Antibody Fv design against a stress-response A/B barrel domain-containing protein

Target, from a Nitrospirota bacterium (possibly one domain of the protein): MIRHIVLFKLKPNITKQEVEGLTKGLNGLKESIKQVRALTVEMDVGGTPSSCDLALDALFDNMADVKTYSESPAHIEIVKMVERLCESRMKIDYQIKDASL

Starting Fv: VH: DVQLQESGPGLVKPSQSLSLTCTVTGYSITGAFSWNWIRQFPGNELEWMGYISFRGKTSYNPSLKSRISITRDTSKNQFFLQLNPVTTEDTATYYCARDMGGLLFFAYWGQGTLVTVSA VL: DIKMTQSPSLMSASPGEKVTMTCSASSSEGFIYWYQQKPRSSPKPWIYLASLLASGVPARFSGSGSGTSYSLTISSMEAEDAATYYCQQEKDDLATFGAGTKLEIK

In silico complex, binder last:
């Protein structure tokens, strides 16, 4: 299985409605695309200089499903919102073993 | 690109059932999104009626919940509105629409079809 | 029930004028969207999350507001902007529209 993690830094001065809308839109990807096995979006609680603001954590069967997810219309729309509201993002995709569940 | 088109009878008698079809091209209705019905009254007021999601979950406007049913035929890439019974106050232009994934913001609309409820 | 109140119901503006119309929501915890509709056409997505312009919307448009009070502004009116503008709230998996503001060109 593949674990897909994205860390986001929000732009300064974005509104509460924008943050809540982005979070809802990202969480909606869990229900909008069948290939997503699991997806959570959580706000940072640490608040340190090295902290990000949001994390997306998703699970897929394989990298082909990650590609299908990234090319879907729902994902394309949310990326536009991410580019408008986030200063930066970083992502990692890594293999997990079924026994480590 | 995604396109939506409404079809069905333009005239319905009071106390009967209104049935409309939305035909979707350019995207599978089982792939993602919510698939919505919205109507516009002769005075131009808009009312969201409800949706069927890509997974087949329905959600309805509480004002209509005793009269509305939204269903689909995934083999034809169509979803349907039934409103039963109707009165003359259900005379409106009926639109089908797709949301923006996770948000009830209607990014794509059909052309609309006028339904007149008259004796 | 959630109610969306738009004001004014009708207004007109000359080319180049700044235009502002308002939308009041009965609940402060919803998402706010705007649509443009011209005669004999379906509504077009215009603004989402109160302030983000939909694809293809001219930069002269802006949206603002918070809580229960929101506005749509056109910095300089153009003839093509004559239309009816609807606000909509999304809350608790429900969508509710305002009655619209009809904007005419002088």
């Amino acid at each position: 299985m593949i674990r897909h993690i994205v860390l986001f830094k929000l732009k300064p001065n974005i509104t509460k409605q924008e943050v809540e809308g982005l979070t809802k839109g990202l969480n909606g990807l869990k229900e909008s695309i069948k290939q997503v096995r699991a997806l959570t979006v959580e706000m940072d609680v640490g608040g340190t200089p090295s902290s990000c603001d949001l994390a997306l954590d998703a699970l897929f069967d394989n990298m082909a499903d990650v590609k299908t997810y990234s090319e879907s219309p729902a994902h394309i729309e949310i990326v536009k919102m991410v580019e408008r509201l986030c200063e930066s993002r970083m992502k990692i995709d890594y293999q997990i073993k079924d026994a480590s569940l | 690109d995604v396109q939506l088109q409404e079809s069905g009878p333009g005239l319905v008698k009071p106390s009967q059932s209104l049935s409309l079809t939305c035909t979707v091209t350019g995207y599978s209705i089982t792939g993602a999104f919510s698939w919505n019905w919205i109507r516009q009254f002769p005075g131009n007021e808009l009312e969201w009626m409800g949706y069927i999601s890509f997974r087949g979950k329905t959600s309805y406007n509480p004002s209509l919940k005793s009269r509305i049913s939204i269903t689909r035929d995934t083999s034809k890439n169509q979803f349907f509105l039934q409103l039963n019974p109707v009165t003359t106050e259900d005379t409106a232009t009926y639109y089908c629409a797709r949301d923006m994934g996770g948000l009830l913001f209607f990014a794509y609309w059909g052309q609309g079809t006028l339904v007149t409820v008259s004796a | 029930d959630i109610k969306m109140t738009q004001s004014p119901s009708l207004m007109s503006a000359s080319p180049g004028e700044k235009v502002t119309m308002t939308c009041s929501a009965s609940s402060s915890e919803g998402f706010i969207y705007w649509y443009q509709q011209k005669p004999r056409s379906s509504p077009k997505p215009w603004i989402y999350l109160a302030s983000l312009l939909a694809s293809g919307v001219p930069a002269r448009f802006s949206g603002s507001g918070s809580g229960t009070s929101y506005s749509l502004t056109i910095s300089s009116m153009e003839a093509e902007d004559a239309a009816t503008y609807y606000c909509q709230q999304e809350k608790d998996d429900l969508a509710t529209f305002g009655a619209g503001t009809k904007l005419e060109i002088k």

The site lies on helices in two stretches of the target, Gln17 to Ser32 and Pro73 to Leu85. It combines glycines and nonpolar side chains with charged residues such as Lys24, Glu31, Glu77 and Arg84. Numbering runs sequentially along each chain rather than by an antibody scheme. Binder residues are marked VH or VL, and unmarked residues belong to the target. All structures and binding effects here are computed predictions, not measurements. Each round is built on and compared with the baseline, the best design up to that point.

Round 1 makes VH Gly31→Ser + VH Phe54→Tyr, and the predicted effect is neutral. In CDR-H2, VH Tyr54 keeps the phenylalanine's packing on Glu31 and Ser32 and adds hydrogen bonding to their backbone, while VH Ser31 only grazes Ser32. VH Arg98 also gains a salt bridge to Glu77. The new polar contacts bring no clear benefit, and the baseline stays.

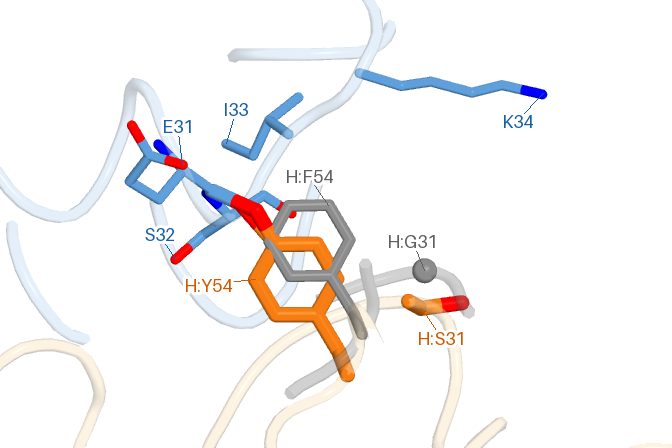
VH Phe54→Tyr and VH Gly31→Ser beside target Glu31 to Lys34, with old side chains gray, new ones orange and target residues blue. Each close-up shows one of several predicted models, with close polar atoms joined by dashes; a bond that most other predictions lack is treated as absent in the text.

Round 2, VH Leu103→Lys + VL Tyr48→Trp, has a strongly negative predicted effect. The original residues rest on Lys24 and Met81 respectively, and the variant cannot be placed reliably on the target. A lysine facing Lys24 may be repelled, or the tryptophan may be too bulky.

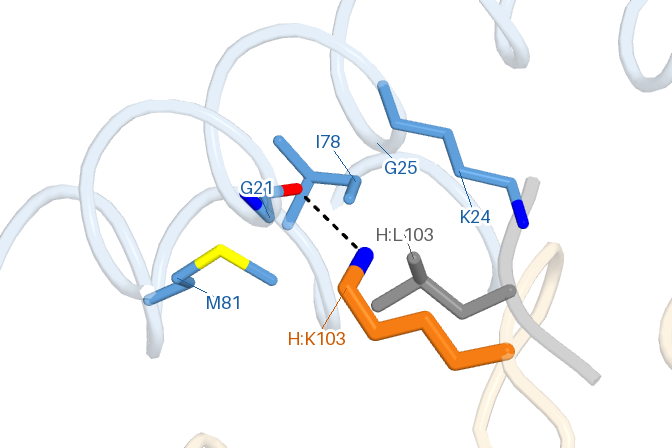
VH Leu103→Lys with target Gly21, Lys24, Gly25, Ile78 and Met81.

For round 3, VH Tyr27→Ile + VL Leu52→Tyr + VL Glu90→Pro, the prediction is again strongly negative. The mutations alter the side chains lying on Pro73 and on Arg84 and Leu85, and remove the acid that pairs with Lys24. The lost salt bridge is a plausible cause, but no dependable pose emerges to confirm it.

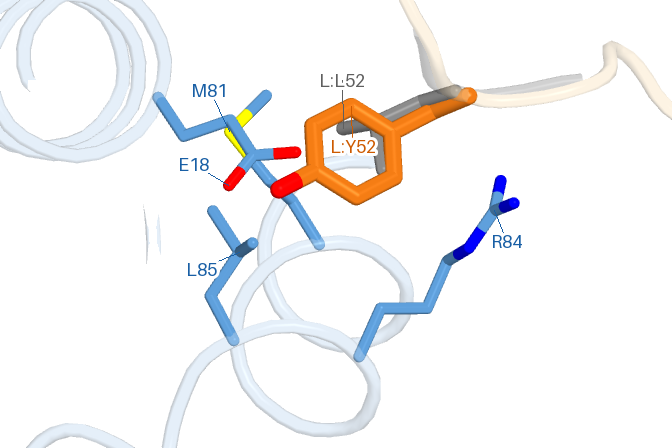
VL Leu52→Tyr, overlaid on the earlier pose, near target Glu18, Met81, Arg84 and Leu85.

Round 4 tries VH Gly31→Pro + VL Leu53→Tyr, with a negative predicted effect. VH Pro31 gains a backbone hydrogen bond with Lys34, but VL Tyr53 loses the one the leucine makes to Arg84. The backbone bonds from VH Gly102 to Lys24 and VL Ile32 to Gln17 also go, suggesting that the Fv shifts on the helices.

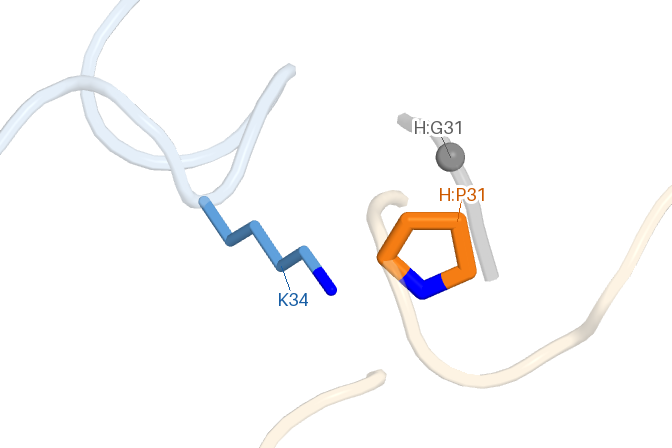
VH Gly31→Pro next to target Lys34.

In round 5, VH Gly102→Ala + VH Ala107→Leu gives a positive predicted effect. Both sit in CDR-H3. VH Ala102 retains the backbone hydrogen bond to Lys24, and VH Leu107 reaches Glu77, where alanine has no lasting contact. Added packing, a less flexible loop or both may be responsible. This design becomes the baseline.

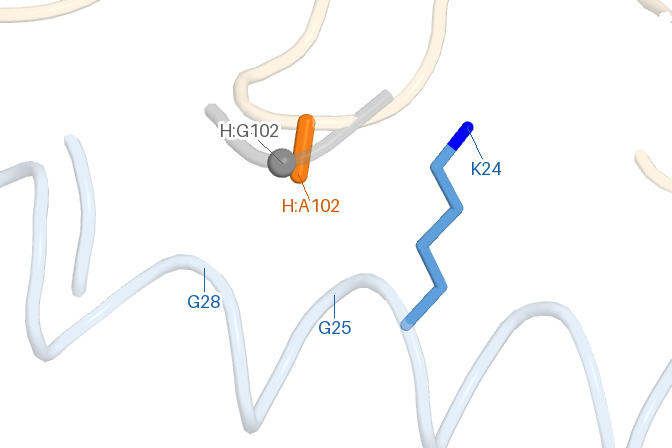
VH Gly102→Ala beside target Lys24, Gly25 and Gly28.

Round 6 combines VH Leu103→Ile + VL Ile32→Ser + VL Tyr48→Phe, and the predicted effect is negative. VL Ser32 keeps the backbone bond to Gln17. However, VH Ile103 only brushes Lys24 and its surroundings, and VL Phe48 only brushes Met81 and Arg84. Even conservative changes appear to loosen the fit.

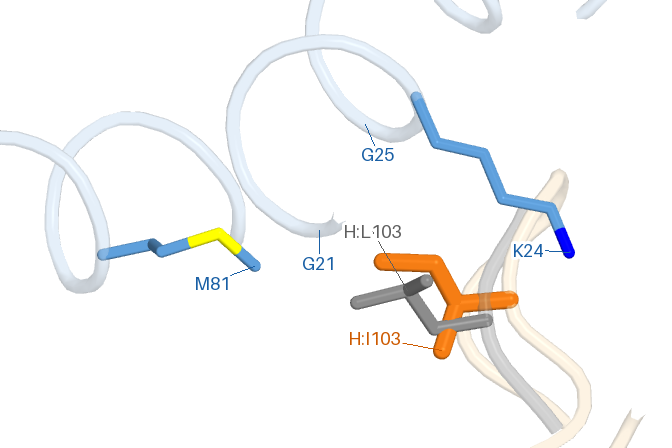
VH Leu103→Ile with target Gly21, Lys24, Gly25 and Met81.

Round 7, VH Phe54→Ala + VL Phe31→Ser, is also predicted to be negative. VH Ala54 falls short of Glu31 and Ser32. In CDR-L1, the ring of VL Phe31 covers Gln17, Glu20, Gly21 and Lys24, whereas serine reaches only Gln17. VH Ala102 loses its bond to Lys24 too. Less buried surface is the likely cost.

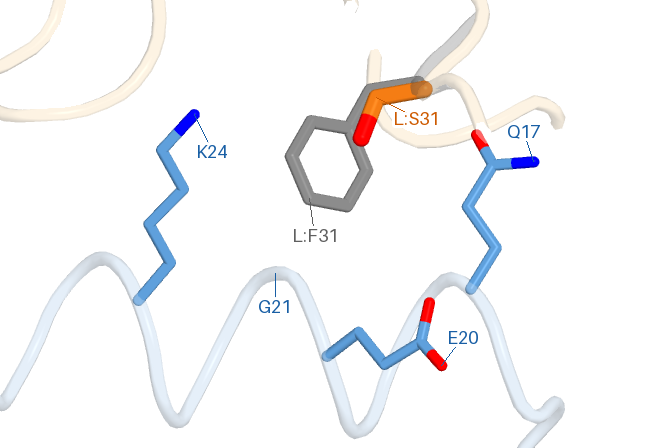
VL Phe31→Ser facing target Gln17, Glu20, Gly21 and Lys24.

Round 8 introduces VH Ser34→Asp + VH Arg55→Lys + VH Gly101→Leu, for a positive predicted effect. Where glycine makes no sustained contact, VH Leu101 packs against Gly28, Leu29 and Ala74, spanning both helical stretches. Small target residues leave room for a nonpolar side chain here, making it the likeliest contributor, though it is not tested alone. VH Lys55 keeps the arginine's salt bridge to Glu31 but not its hydrogen bond to the backbone, and VH position 34 stays off the target. All three mutations enter the baseline.

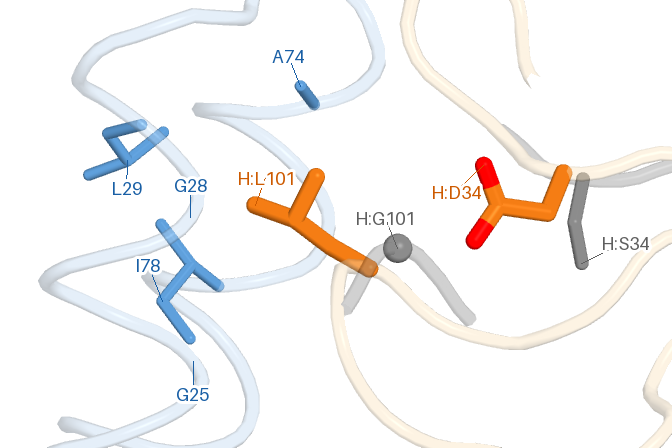
VH Gly101→Leu and VH Ser34→Asp, with target Gly25, Gly28, Leu29, Ala74 and Ile78.

With VH Leu103→Pro + VL Leu53→Arg in round 9, the predicted effect is strongly negative. Both positions keep their contacts, with Lys24 and the Arg84 hydrogen bond respectively. The losses are nearby: VH Leu101 moves from Gly28 toward Gly25, VH Ala102 stops packing on Lys24, and the VL Glu90 salt bridge breaks. Proline may be reshaping CDR-H3.

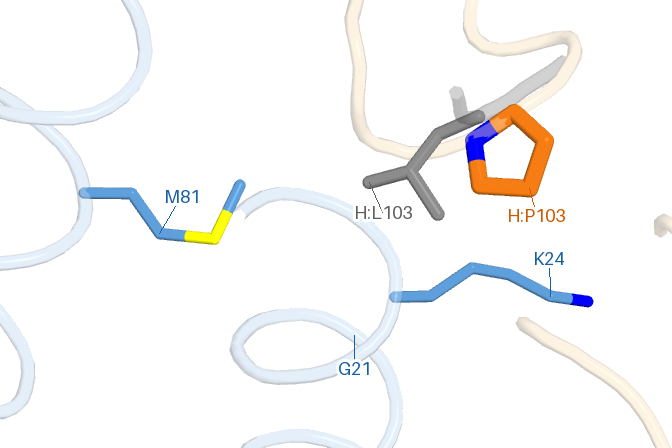
VH Leu103→Pro near target Gly21, Lys24 and Met81.

Round 10, VH Phe33→Lys + VH Leu103→Ser, comes out strongly negative in prediction. In the baseline, VH Phe33 of CDR-H1 lies across Pro73, Ala74 and Glu77, and VH Leu103 rests on Lys24. Polar replacements probably remove support on both sides of the site, and the binding pose becomes uncertain.

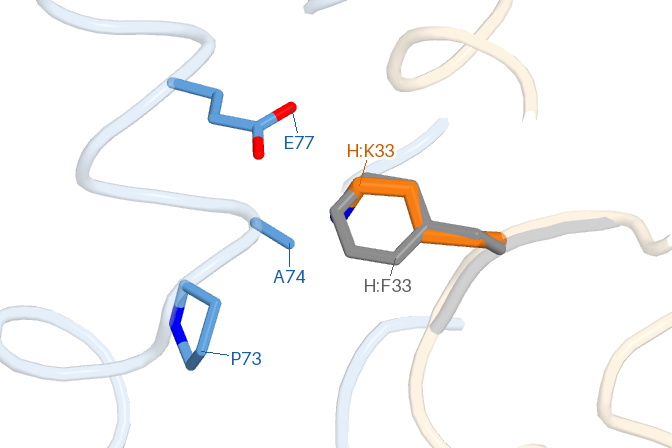
VH Phe33→Lys, overlaid on the earlier pose, by target Pro73, Ala74 and Glu77.

Round 11 pairs VH Leu101→Ile + VL Leu52→Tyr, and the predicted effect is negative. VH Ile101 gives up Leu29 and picks up Ser32 and Ile78. VL Tyr52 keeps Arg84 and Leu85 and adds a hydrogen bond to Glu18. Leaving Leu29 may matter, but the contacts do not clearly explain the decline.

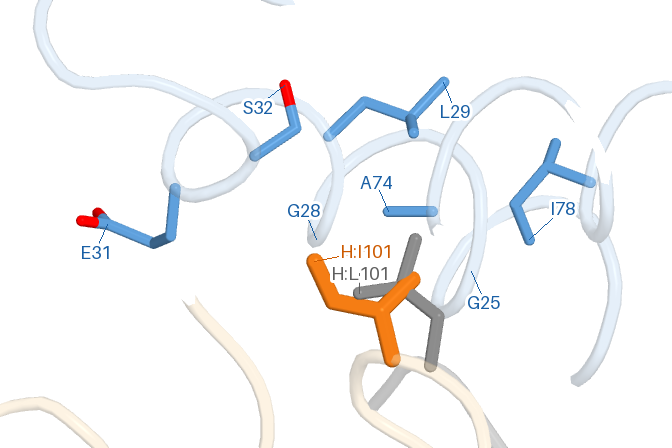
VH Leu101→Ile among target Gly28, Leu29, Ser32, Ala74 and Ile78.

The predicted effect of round 12, VH Phe54→Asp + VH Leu101→Phe, is neutral. VH Phe101 keeps the leucine's partners, adds Ile78 and makes a backbone hydrogen bond to Glu77. Meanwhile VH Asp54 leaves Glu31, and VH Lys55 loses its salt bridge to that residue. Gains and losses may cancel, and the baseline keeps VH Leu101.

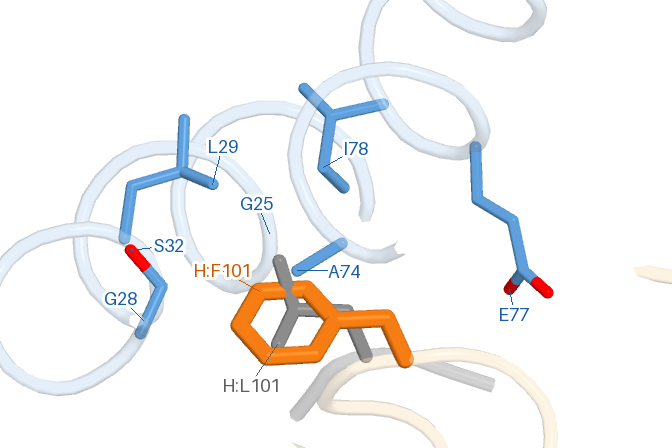
VH Leu101→Phe among target Gly28, Leu29, Ala74, Glu77 and Ile78.

Round 13 makes VH Lys55→Leu + VH Leu103→Ala + VL Leu49→Ile, with a strongly negative predicted effect. It removes the charge paired with Glu31, shortens the side chain on Lys24 and reshapes the one on Glu18 and Gly21. The variant has no trustworthy pose, so the causes cannot be separated.

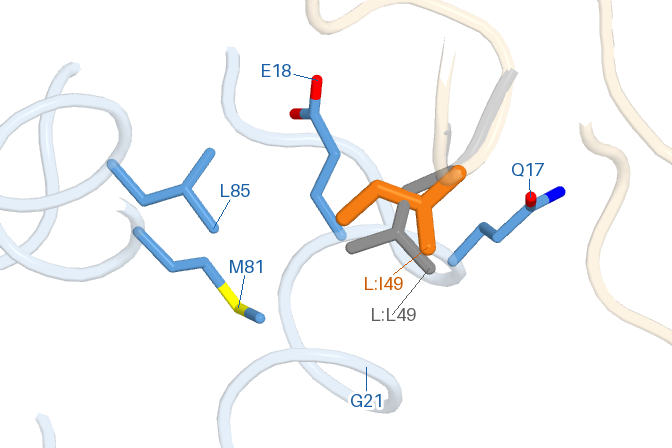
VL Leu49→Ile, overlaid on the earlier pose, near target Glu18, Gly21 and Met81.

In round 14, VL Leu49→Trp + VL Leu53→Phe is predicted to be strongly negative. Both are in CDR-L2. VL Trp49 extends beyond Glu18 and Gly21 to Gln17, Leu22, Met81 and Leu85, and VL Phe53 keeps the backbone bond to Arg84. Yet VL Phe31 comes off Gln17 and VL Tyr48 off Met81. The large ring may displace its neighbors, so broader contact need not mean a better fit.

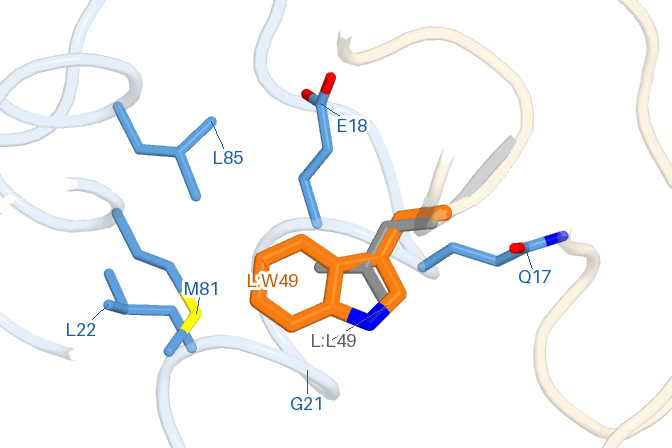
VL Leu49→Trp among target Gln17, Glu18, Gly21, Leu22, Met81 and Leu85.

Round 15, VL Leu49→Asn + VL Leu52→Gln, likewise has a strongly negative predicted effect. Amides replace the leucines on Glu18 and Gly21 and on Arg84 and Leu85, and no convincing complex is modelled. This patch probably suits nonpolar side chains despite its charged residues.

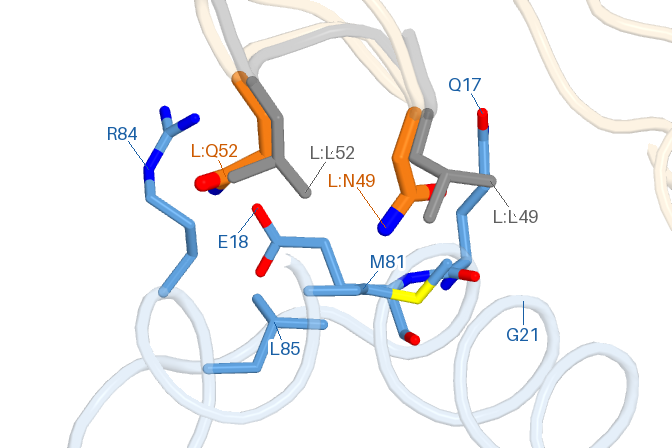
VL Leu49→Asn and VL Leu52→Gln, overlaid on the earlier pose, with target Glu18, Gly21, Arg84 and Leu85.

Round 16 makes VH Asp99→Pro + VH Leu103→Phe, and the predicted effect is positive. Leucine packs only on Lys24, but VH Phe103 also covers Gly21, Gly25 and Met81. Lacking side chains, those glycines offer a surface on which a flat ring can lie. VH position 99 has no stable target contact before or after, though proline may help set the loop, as VH Met100 gains Ile78 and VH Leu101 gains Ser32. The pair joins the baseline, with the credit unresolved between them.

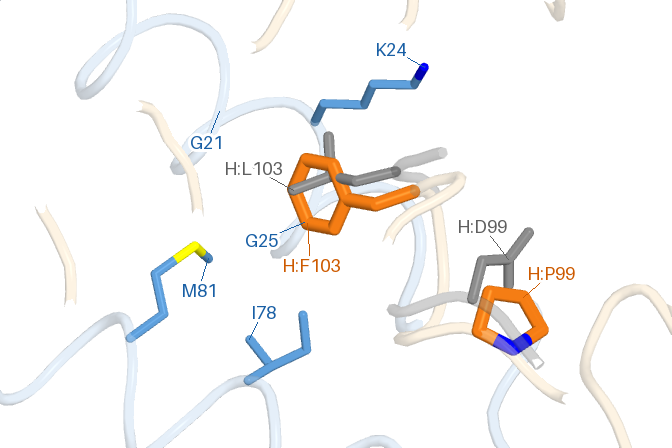
VH Leu103→Phe and VH Asp99→Pro, with target Gly21, Lys24, Gly25, Ile78 and Met81.

For round 17, VH Phe33→Leu + VH Ala102→Asp, the predicted effect is strongly negative. VH Leu33 loses the ring's contact with Ala74. VH Asp102 sits against Lys24 and Gly28 without forming a salt bridge, and both its backbone bond and the VL Glu90 salt bridge to Lys24 disappear. The added acid seems to disturb the lysine's existing partners.

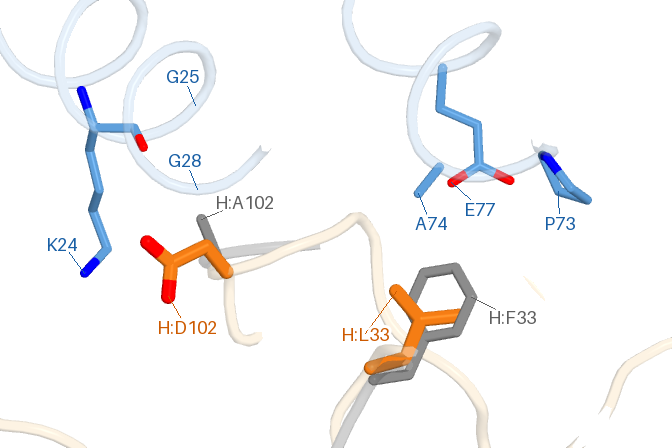
VH Ala102→Asp and VH Phe33→Leu, with target Lys24, Gly28, Pro73 and Ala74.

Round 18, VH Tyr27→Lys + VL Tyr48→Glu + VL Leu49→Pro, gives a strongly negative prediction. VH Lys27 scarcely reaches Pro73, VL Glu48 loses Met81, and VL Pro49 keeps Met81 but leaves Gly21. VH Met100 also comes off Met81, and VH Leu101 off Leu29. Thinner nonpolar packing is the likely explanation.

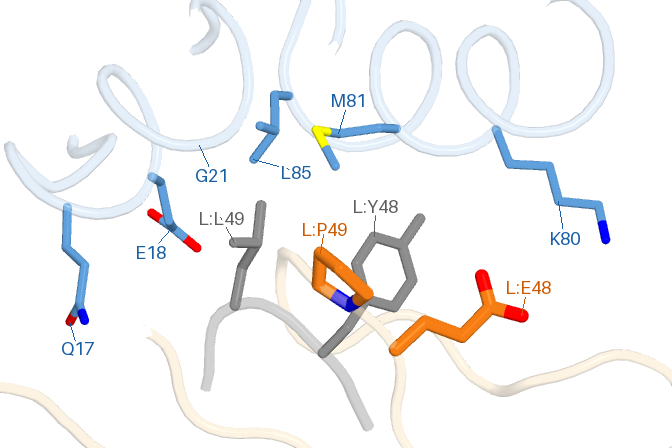
VL Leu49→Pro and VL Tyr48→Glu, with target Gly21, Lys80, Met81 and Leu85.

The best design overall is the round 16 baseline, predicted to be far better than the start, with a confidently modelled interface. It carries VH Ser34→Asp + Arg55→Lys + Asp99→Pro + Gly101→Leu + Gly102→Ala + Leu103→Phe + Ala107→Leu, and its VL is unchanged.

Final Fv: VH: DVQLQESGPGLVKPSQSLSLTCTVTGYSITGAFDWNWIRQFPGNELEWMGYISFKGKTSYNPSLKSRISITRDTSKNQFFLQLNPVTTEDTATYYCARPMLAFLFFLYWGQGTLVTVSA VL: DIKMTQSPSLMSASPGEKVTMTCSASSSEGFIYWYQQKPRSSPKPWIYLASLLASGVPARFSGSGSGTSYSLTISSMEAEDAATYYCQQEKDDLATFGAGTKLEIK

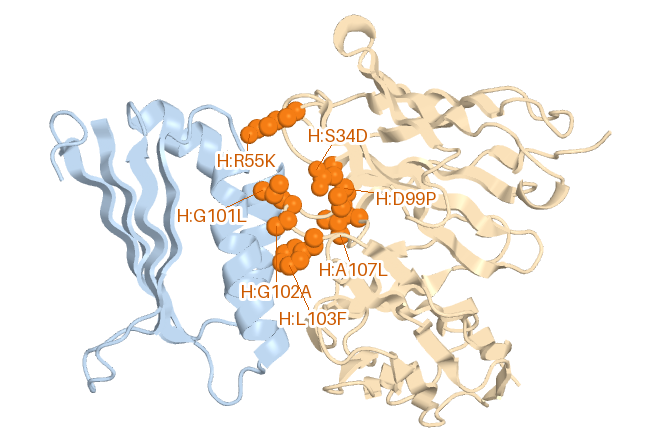
The final complex, with the target pale blue, the binder pale orange and side chains that differ from the start as orange spheres.

The predictions favor a CDR-H3 that lays nonpolar side chains across both helical stretches: leucine at VH 101 on Gly28, Leu29 and Ala74, phenylalanine at VH 103 over Gly21, Lys24, Gly25 and Met81, and leucine at VH 107 on Glu77. They favor leaving Lys24 with a backbone bond from a small VH Ala102 and a salt bridge from VL Glu90. Around this center, they favor keeping the aromatics VH Tyr27, VH Phe33, VL Phe31 and VL Tyr48, and the leucines at VL 49, 52 and 53. VH 54 appears more tolerant.

The predictions disfavor small, polar or β-branched residues at VH 103, an acid at VH 102, charges in place of the retained aromatics, and substitutions at VL 49, whether larger, smaller or similar in size. Because every mutation is tested in combination, these preferences are inferences for any one position.